# Substitutions in a minibinder against a pyridoxamine 5'-phosphate oxidase family protein

The target is a pyridoxamine 5'-phosphate oxidase family protein from the Rhizobium/Agrobacterium group.

Target sequence: MTDRESREVVAHQNVGHLACVRDNRPYVVPVHYAFDGEKLYVFSLAGQKVDWMRSNPNACLQVEESGEHHRWRSVLVQGTYEELPDTSERHNERLHAWSLLQKRPLWWEPGSSTPGTDSEGKETPIFFSISIAQISGRELVGS

Starting binder sequence: MSRSSRSAFELLWKPRDGSFAAVFRVEGDRVTVTIKFSPGVTPRQRRRYERRAERVARWLRRQAPFLRW

The two are predicted to dock like this:
């Protein structure tokens, strides 16, 4: 598959399997993502994938699609984890990620902490991106 | 993998003009929305904001399987 064809698969799908690594051990889980042609964006909570990617930002995302009559495409993205903190410097990128994930233009991003409301140990949500270092795909062409 | 419902998080939606504030409280796949409107918000604007808040809440409920892996 060409680079363009591989990016099309990533753009058309919204669930993939994200692999991360710590201490020479793999960890692979499903993620819901959005793609803008350059980066993938994910909304998450704290958990093992985030803990591991904070320690080692090398990540791999597998995305596939299947169609009728034996049509099948699978894409691998080799990329780098980057967390998008709730700061003024990252505000526009967080809004971009949120808008992509909602599949709608929005004028606001969700605040990770809610000033002036209950902060009773509420968990802060995480936005992160996966930038693409390498992308490749394989396909089975129908009939 | 454990399907723990112990933790919750909140999202604030507050436009710069102060016309409303919405808090989405998310506990696993349960989402509660609390909305406060400023006095100048018309019934038409209120219904529009409520519909948008409902779409966000629905999306948040769909994220539950993915969030804590």
């Amino acid at each position: 598959m060409t680079d363009r064809e591989s990016r099309e698969v990533v753009a058309h799908q919204n669930v993939g399997h994200l692999a991360c690594v710590r201490d020479n051990r793999p960890y692979v889980v499903p993620v819901h993502y959005a793609f803008d042609g350059e980066k993938l964006y994910v909304f998450s909570l704290a958990g093992q994938k985030v803990d591991w990617m904070r320690s080692n930002p090398n990540a791999c995302l597998q995305v596939e699609e299947s169609g009728e009559h034996h049509r099948w495409r699978s894409v691998l993205v080799q990329g780098t984890y980057e967390e998008l903190p709730d700061t003024s410097e990252r505000h526009n990128e967080r809004l971009h990620a949120w808008s992509l994930l909602q599949k709608r233009p929005l004028w606001w991003e969700p605040g990770s902490s809610t000033p002036g409301t209950d902060s009773e140990g509420k968990e802060t949500p995480i936005f992160f991106s996966i930038s693409i270092a390498q992308i490749s795909g394989r396909e089975l062409v129908g009939s | 993998m454990s399907r723990s419902s112990r933790s919750a998080f909140e999202l604030l939606w507050k436009p710069r003009d102060g016309s409303f504030a919405a808090v989405f409280r998310v506990e696993g796949d349960r989402v509660t929305v609390t909305i406060k409107f400023s006095p100048g918000v018309t019934p038409r604007q209120r219904r529009r904001y409520e519909r948008r808040a409902e779409r966000v809440a629905r999306w948040l409920r769909r994220q539950a399987p993915f969030l804590r892996w």

All structures here, and the effect of every sequence change, are computed predictions rather than measurements.

## Round 1: A to I at position 8, L to N at position 60

Do these substitutions make the binder stickier to the target?

No, it is predicted to be less sticky. Binder I8 keeps its backbone hydrogen bond to target E123 and adds contact with K122. However, L60 rests against target F43, which N60 only grazes, so a polar amide may suit this aromatic surface poorly. The starting design remains the parent, the base for each round until a variant beats it.

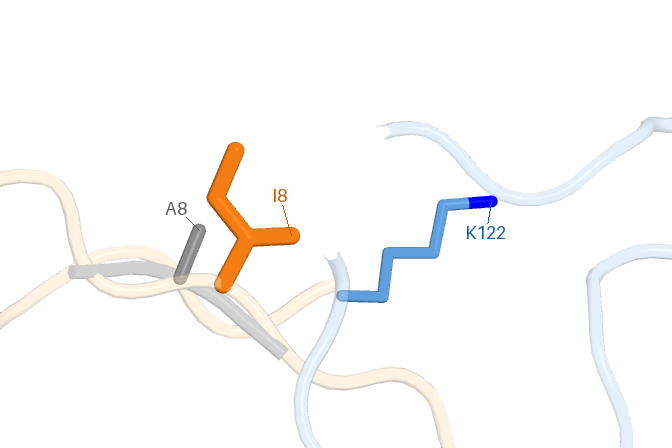
A to I at position 8, with the old side chain gray, the new one orange and target K122 blue. Dashes in these pictures mark polar contacts in a single prediction; the text goes by what most predictions agree on, which may be fewer bonds.

## Round 2: W to A at position 13

If the binder carried this substitution, would its binding get stronger?

Yes, it is predicted to get stronger, and A13 is carried forward. Both residues touch target W108 from the binder's first strand. The bulky indole seems dispensable, though the contacts do not explain the gain.

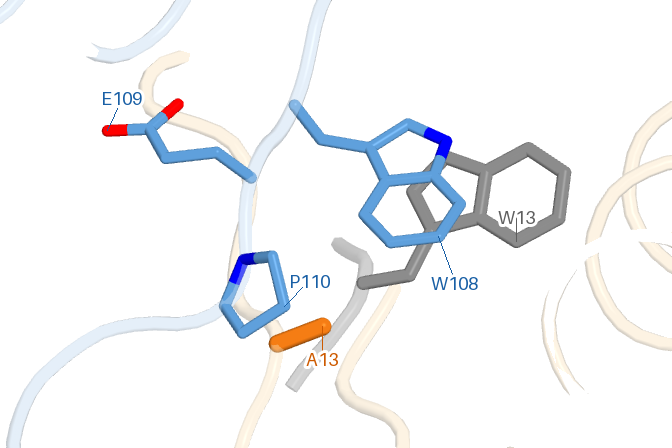
W to A at position 13, beside target W108, E109 and P110.

## Round 3: K to R at position 14, A to R at position 21, W to N at position 69

What does this trio do to the strength of the complex?

It strengthens the modelled complex, and all three join the parent. At the binder's end, N69 keeps tryptophan's contact with target V29, loses a backbone bond to Q48, and adds side-chain hydrogen bonds to target K49 and the P30 backbone. Binder R14, like the lysine, hardly reaches the target, while R21 brings a like charge near target K122. The new hydrogen bonds may help, but no substitution is tested alone.

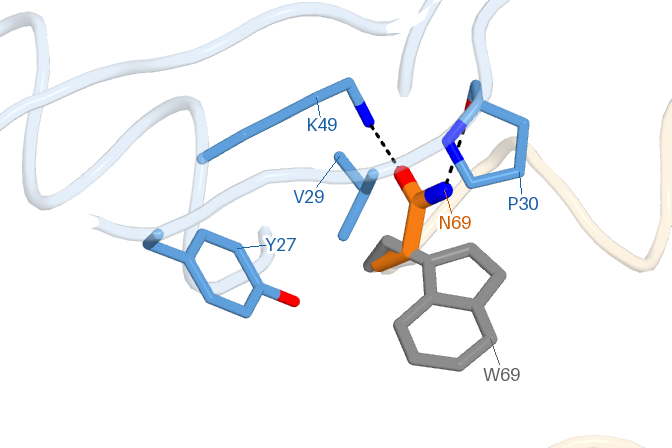
W to N at position 69, with target Y27, V29, P30 and K49.

## Round 4: L to P at position 11

Is this variant predicted to improve on the parent?

No, it is a step backward. Binder L11 nestles against target F43, E123 and P125, whereas P11 meets W108 in a shifted pose. Its neighbours lose their backbone hydrogen bonds to target E123 and G111, suggesting that proline's rigid ring distorts the strand.

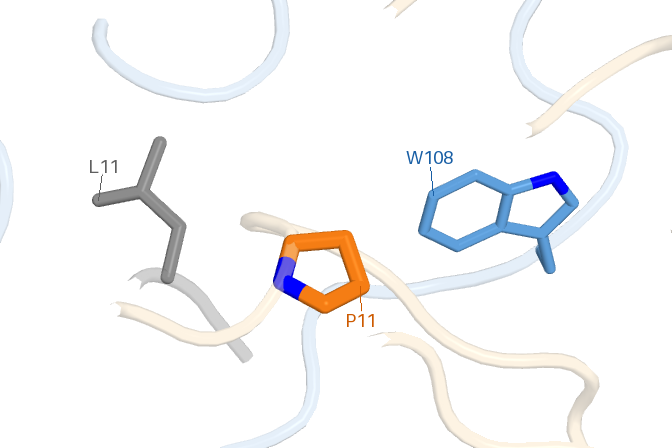
L to P at position 11 near target W108, with the parent laid onto the new pose.

## Round 5: P to Y at position 15, L to T at position 67

Suppose these were present. Would the binder become poorer?

Yes, far poorer, by prediction. Binder P15 leans on target W108, but Y15 merely brushes W107. At the helix end, T67 still touches target F43 and L45 but lacks leucine's backbone bonds to S44 and K49. The binder shifts, and either substitution could be responsible.

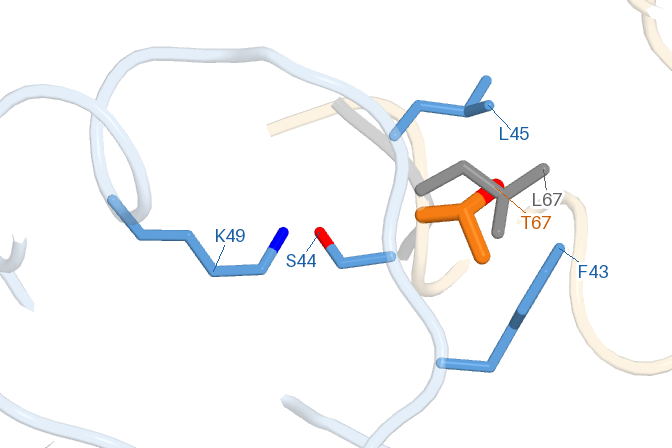
L to T at position 67, with target F43, S44, L45 and K49.

## Round 6: E to I at position 10, R to D at position 52, Q to I at position 63

Does this combination make the binder stickier?

No, it is computed to be less sticky. Binder I10 trades glutamate's salt bridge to target K122 and backbone bond to E123 for contact with F43. The pose moves, and binder L11 loses its packing. Binder D52 meets target W107 and W108 where arginine sat near R104, and position 63 still touches target H32. The dislodged strand plausibly drives the loss.

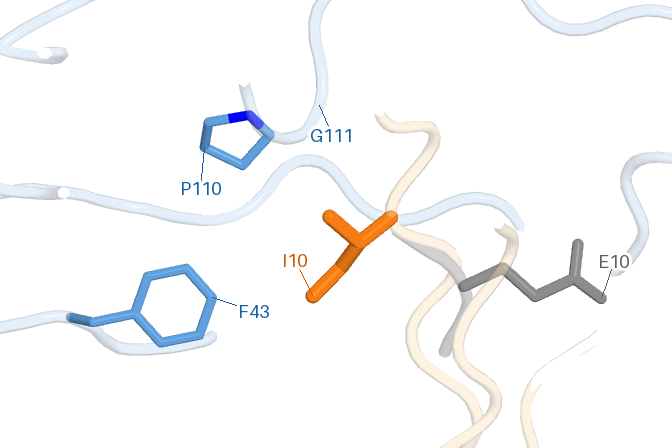
E to I at position 10 near target F43, P110 and G111, with the parent laid onto the new pose.

## Round 7: L to P at position 11, V to Y at position 23, F to Y at position 66

With these three, would binding get stronger?

No, it is expected to weaken. As the binder repositions, P11 leaves target F43 for the G111 to S113 loop, and binder positions 10 and 23 both lose target K122. Binder Y66 adds target H32, and R14 pairs with target D86, but these gains apparently cannot offset the disturbed strand.

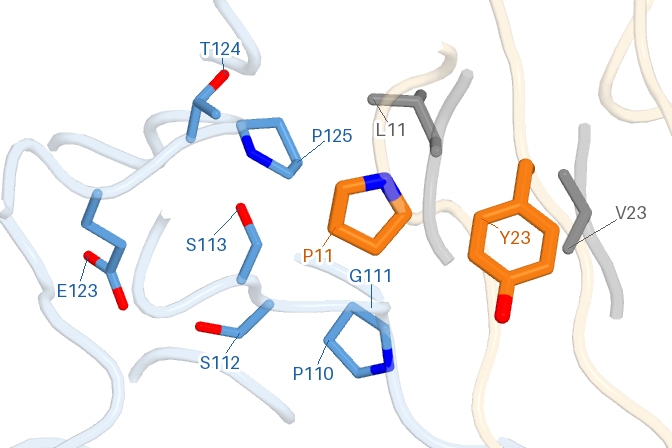
L to P at position 11 and V to Y at position 23, with target P110 to S113 and E123 to P125.

## Round 8: A to L at position 13, R to Q at position 55, L to N at position 67

What happens to the strength of the complex?

Its predicted strength drops sharply. Binder L13 adds contacts with target W98 and P110, but Q55 nearly lets go of target R104. Binder N67 loses leucine's contact with target F43, as does the unchanged L11. Uncovering that ring is a likely cost.

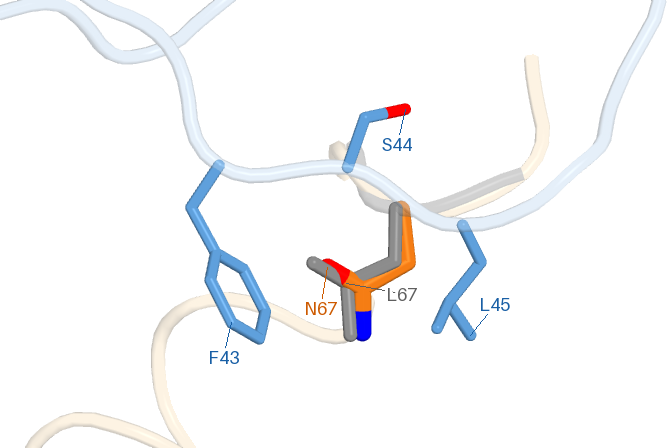
L to N at position 67, beside target F43, S44 and L45.

## Round 9: R to Q at position 14, R to M at position 55, R to K at position 68

Is replacing these arginines predicted to be an improvement?

No, it is a setback. Binder Q14 gives up only glancing contacts, M55 touches target R104 without the like charge, and K68 preserves the salt bridge to target E123. Binder R16 leaves target H91, but the contacts offer no clear explanation.

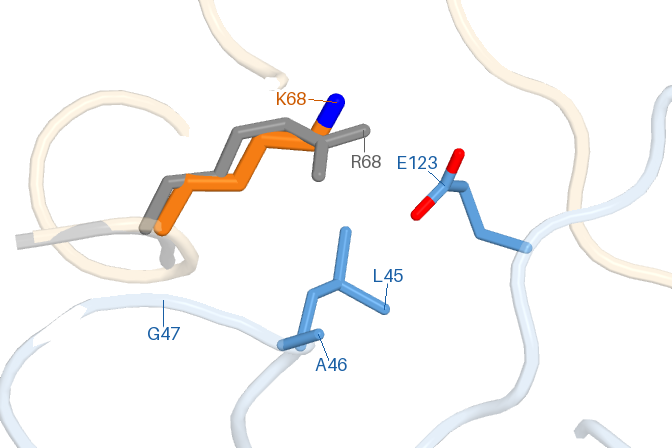
R to K at position 68, with target L45, A46, G47 and E123.

## Round 10: L to A at position 67, R to A at position 68

Suppose both alanines were present. Would the binder be poorer?

Yes, modelled binding is poorer. The backbone bonds at position 67 survive, but A67 no longer reaches target F43, and A68 cannot form arginine's salt bridge to target E123. Binder E10 also loses target K122 and E123. The side chains here seem to matter alongside the backbone.

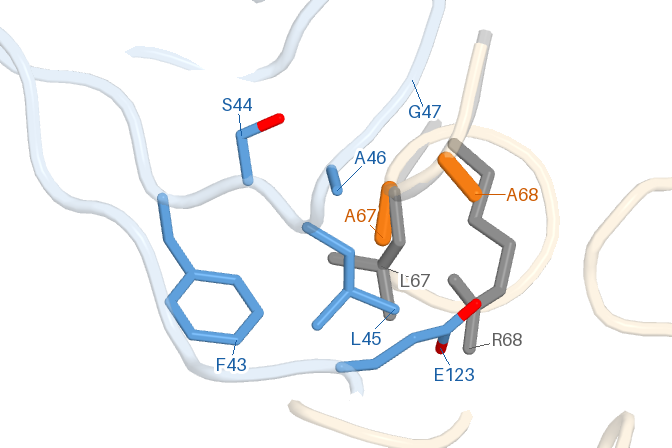
L to A at position 67 and R to A at position 68, with target F43 to G47 and E123.

## Round 11: L to P at position 11, R to Y at position 14, F to L at position 66

Do these make the binder stickier?

No, it is predicted to be far less sticky. In the parent, L11 covers target F43 and F66 covers target P30. The variant cannot be placed reliably, so its contacts are unknown, although harm from proline would fit round 4.

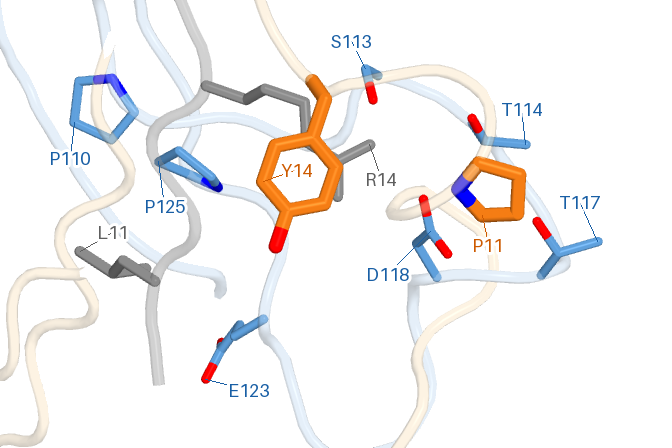
L to P at position 11 and R to Y at position 14, laid onto the parent's pose near target S113, D118, E123 and P125.

## Round 12: E to Q at position 10, R to Y at position 16, R to L at position 48

If the binder carried these, would it bind more strongly?

No, computed binding weakens greatly. Neutral Q10 loses the salt bridge to target K122 and the backbone bond to E123, and the pose changes. Binder Y16 leaves target H91, while L48 drops a faint contact with target W107. Together with round 6, this suggests that the charge at position 10 helps locate the strand.

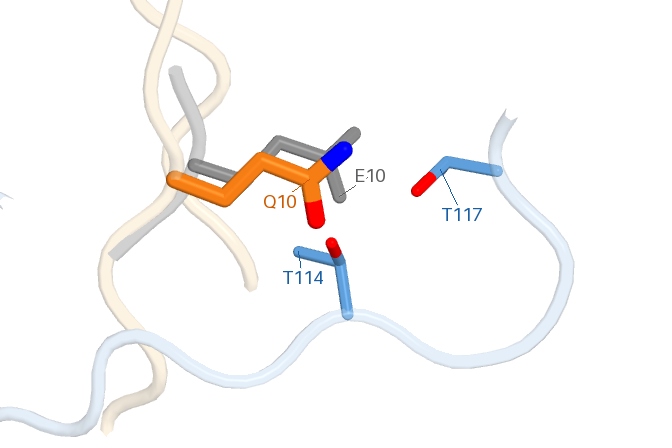
E to Q at position 10 near target T114 and T117, with the parent laid onto the new pose.

## Round 13: F to H at position 9, L to Y at position 67

What does this pair do to the complex?

It greatly weakens the predicted complex. Binder H9 keeps target L45 and adds T124. Binder Y67 also keeps L45, but loses target F43 and leucine's backbone hydrogen bonds, and binder L11 comes off F43 too. Tyrosine may be too bulky here.

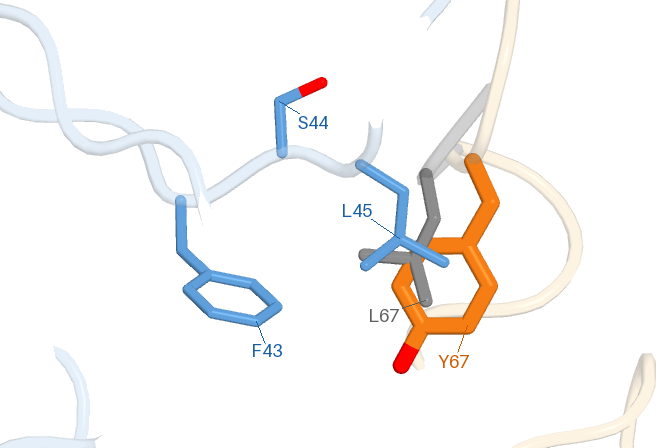
L to Y at position 67, beside target F43, S44 and L45.

## Round 14: R to E at position 6, R to D at position 52

Are these charge reversals predicted to improve on the parent?

Yes, they are an improvement, and both are kept. On the binder's helix, R52 sits near the equally positive target R104, whereas D52 forms a salt bridge with it. Position 6 has no lasting contact either way. Turning repulsion into attraction is the likeliest reason, though D52 is not tested alone, and it makes no such bridge in round 6.

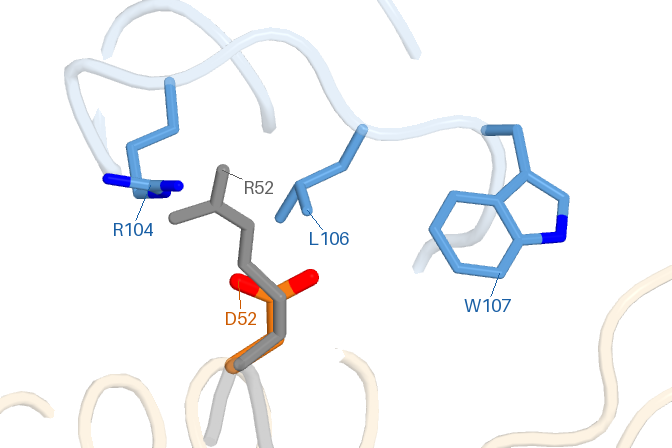
R to D at position 52, with target R104, L106 and W107.

## Round 15: R to W at position 14, D to P at position 17

Suppose the loop carried these. Would the binder become poorer?

Yes, it is expected to be poorer. In the new parent, R14 pairs with target D118 and bonds to the T114 backbone, while D17 bonds to target W107. Binder W14 turns to target W107 and E109, and P17 makes no stable contact. The binder shifts and L11 leaves target F43, so this loop may help position the strand.

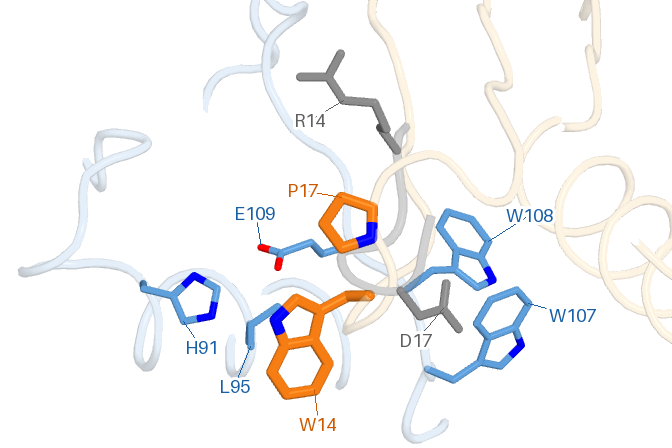
R to W at position 14 and D to P at position 17 near target W107 to E109, with the parent laid onto the new pose.

## Round 16: L to Y at position 12, L to A at position 67

Does this pair make the binder stickier?

No, it is modelled as less sticky. Binder Y12 holds its backbone bond to target G111 but exchanges D118 and S119 for S113. Binder A67 again misses target F43, and binder E10 and R14 lose their salt bridges. Both sites could contribute.

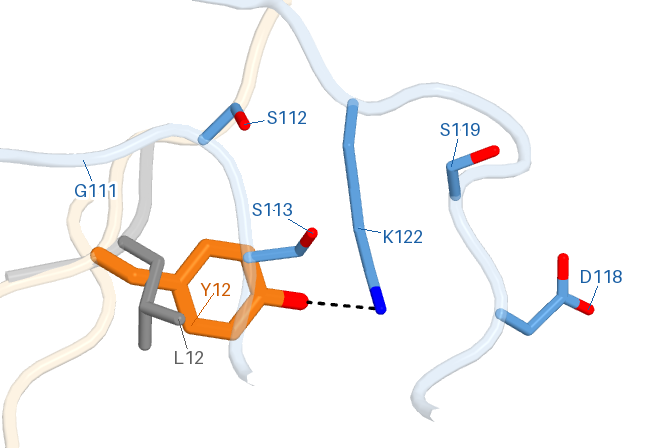
L to Y at position 12, with target G111 to S113, D118, S119 and K122.

## Round 17: R to K at position 55

With lysine here, would binding get stronger?

No, it is predicted to weaken instead. Both residues lie against target R104 despite the like charge, so the local contacts do not explain this. Farther away, binder L12 loses target K122, and D17 loses its bond to target W107.

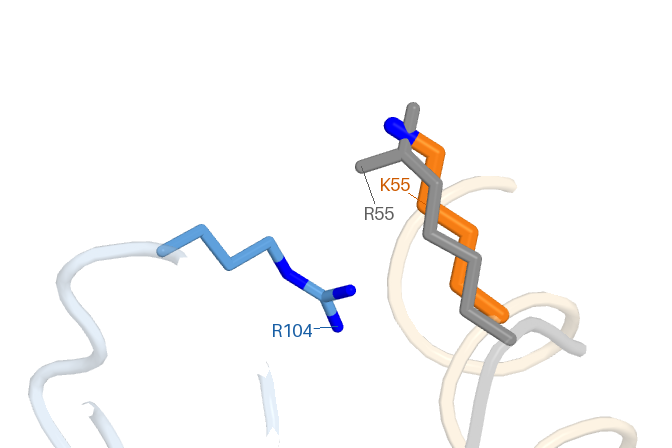
R to K at position 55, beside target R104.

## Round 18: R to Y at position 16, W to M at position 59

What do these do to the strength of the complex?

They weaken the computed complex. Binder Y16 still touches target H91 but forfeits arginine's hydrogen bond to it and the salt bridges to D86 and E109. Binder M59 keeps target F43 and W98 but falls short of L101 and Q102. Lost charge pairing and reduced coverage are both plausible causes.

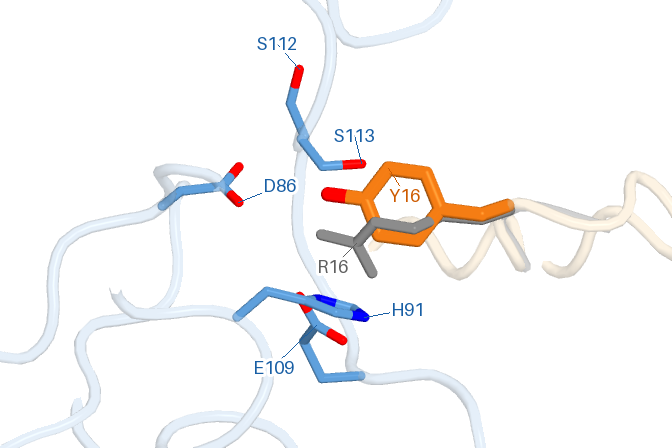
R to Y at position 16, with target D86, H91, E109, S112 and S113.

## Round 19: L to E at position 11, R to N at position 14, R to K at position 21

Is this variant predicted to improve on the parent?

No, it is a large step backward. In an altered pose, binder E11 abandons target F43 and P125 and takes over E10's salt bridge to target K122. Neither N14 nor K21 retains arginine's bridge to target D118. One exchanged charge pair probably cannot repay these losses.

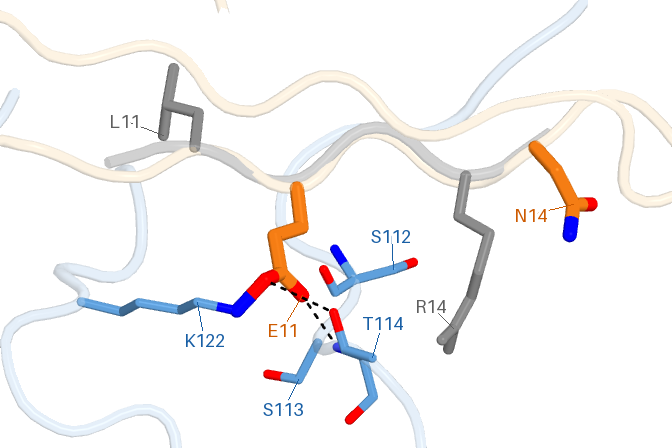
L to E at position 11 and R to N at position 14 near target S112 to T114 and K122, with the parent laid onto the new pose.

## What does this target want from a binder?

The best design comes from round 14 and is predicted to bind far better than the start. Its new residues are E6, A13, R14, R21, D52 and N69.

Final binder sequence: MSRSSESAFELLARPRDGSFRAVFRVEGDRVTVTIKFSPGVTPRQRRRYERDAERVARWLRRQAPFLRN

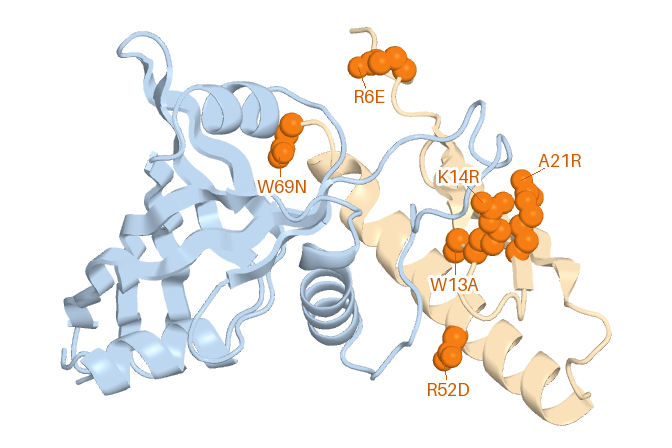
The final complex, with the target pale blue, the binder pale orange and side chains that differ from the start as orange spheres.

The predictions favor hydrophobic cover for target F43, supplied by binder L11, W59, L60 and L67, while a small alanine suffices at position 13. Backbone hydrogen bonds from binder positions 10, 12, 66, 67 and 69 secure the strand and the chain's end, where asparagine adds side-chain bonds.

Around that core, they favor complementary charges. Binder E10 and D52 face target K122 and R104, respectively. Binder R14 and R21 share target D118, R16 bridges target D86 and E109, and R68 meets target E123.

They disfavor proline at position 11 and lysine at 55, each tested alone. On the weaker evidence of combined substitutions, they also disfavor replacing L67, putting polar residues at 11 or 60, shrinking W59, neutralizing E10, and removing the arginines at 14 and 16.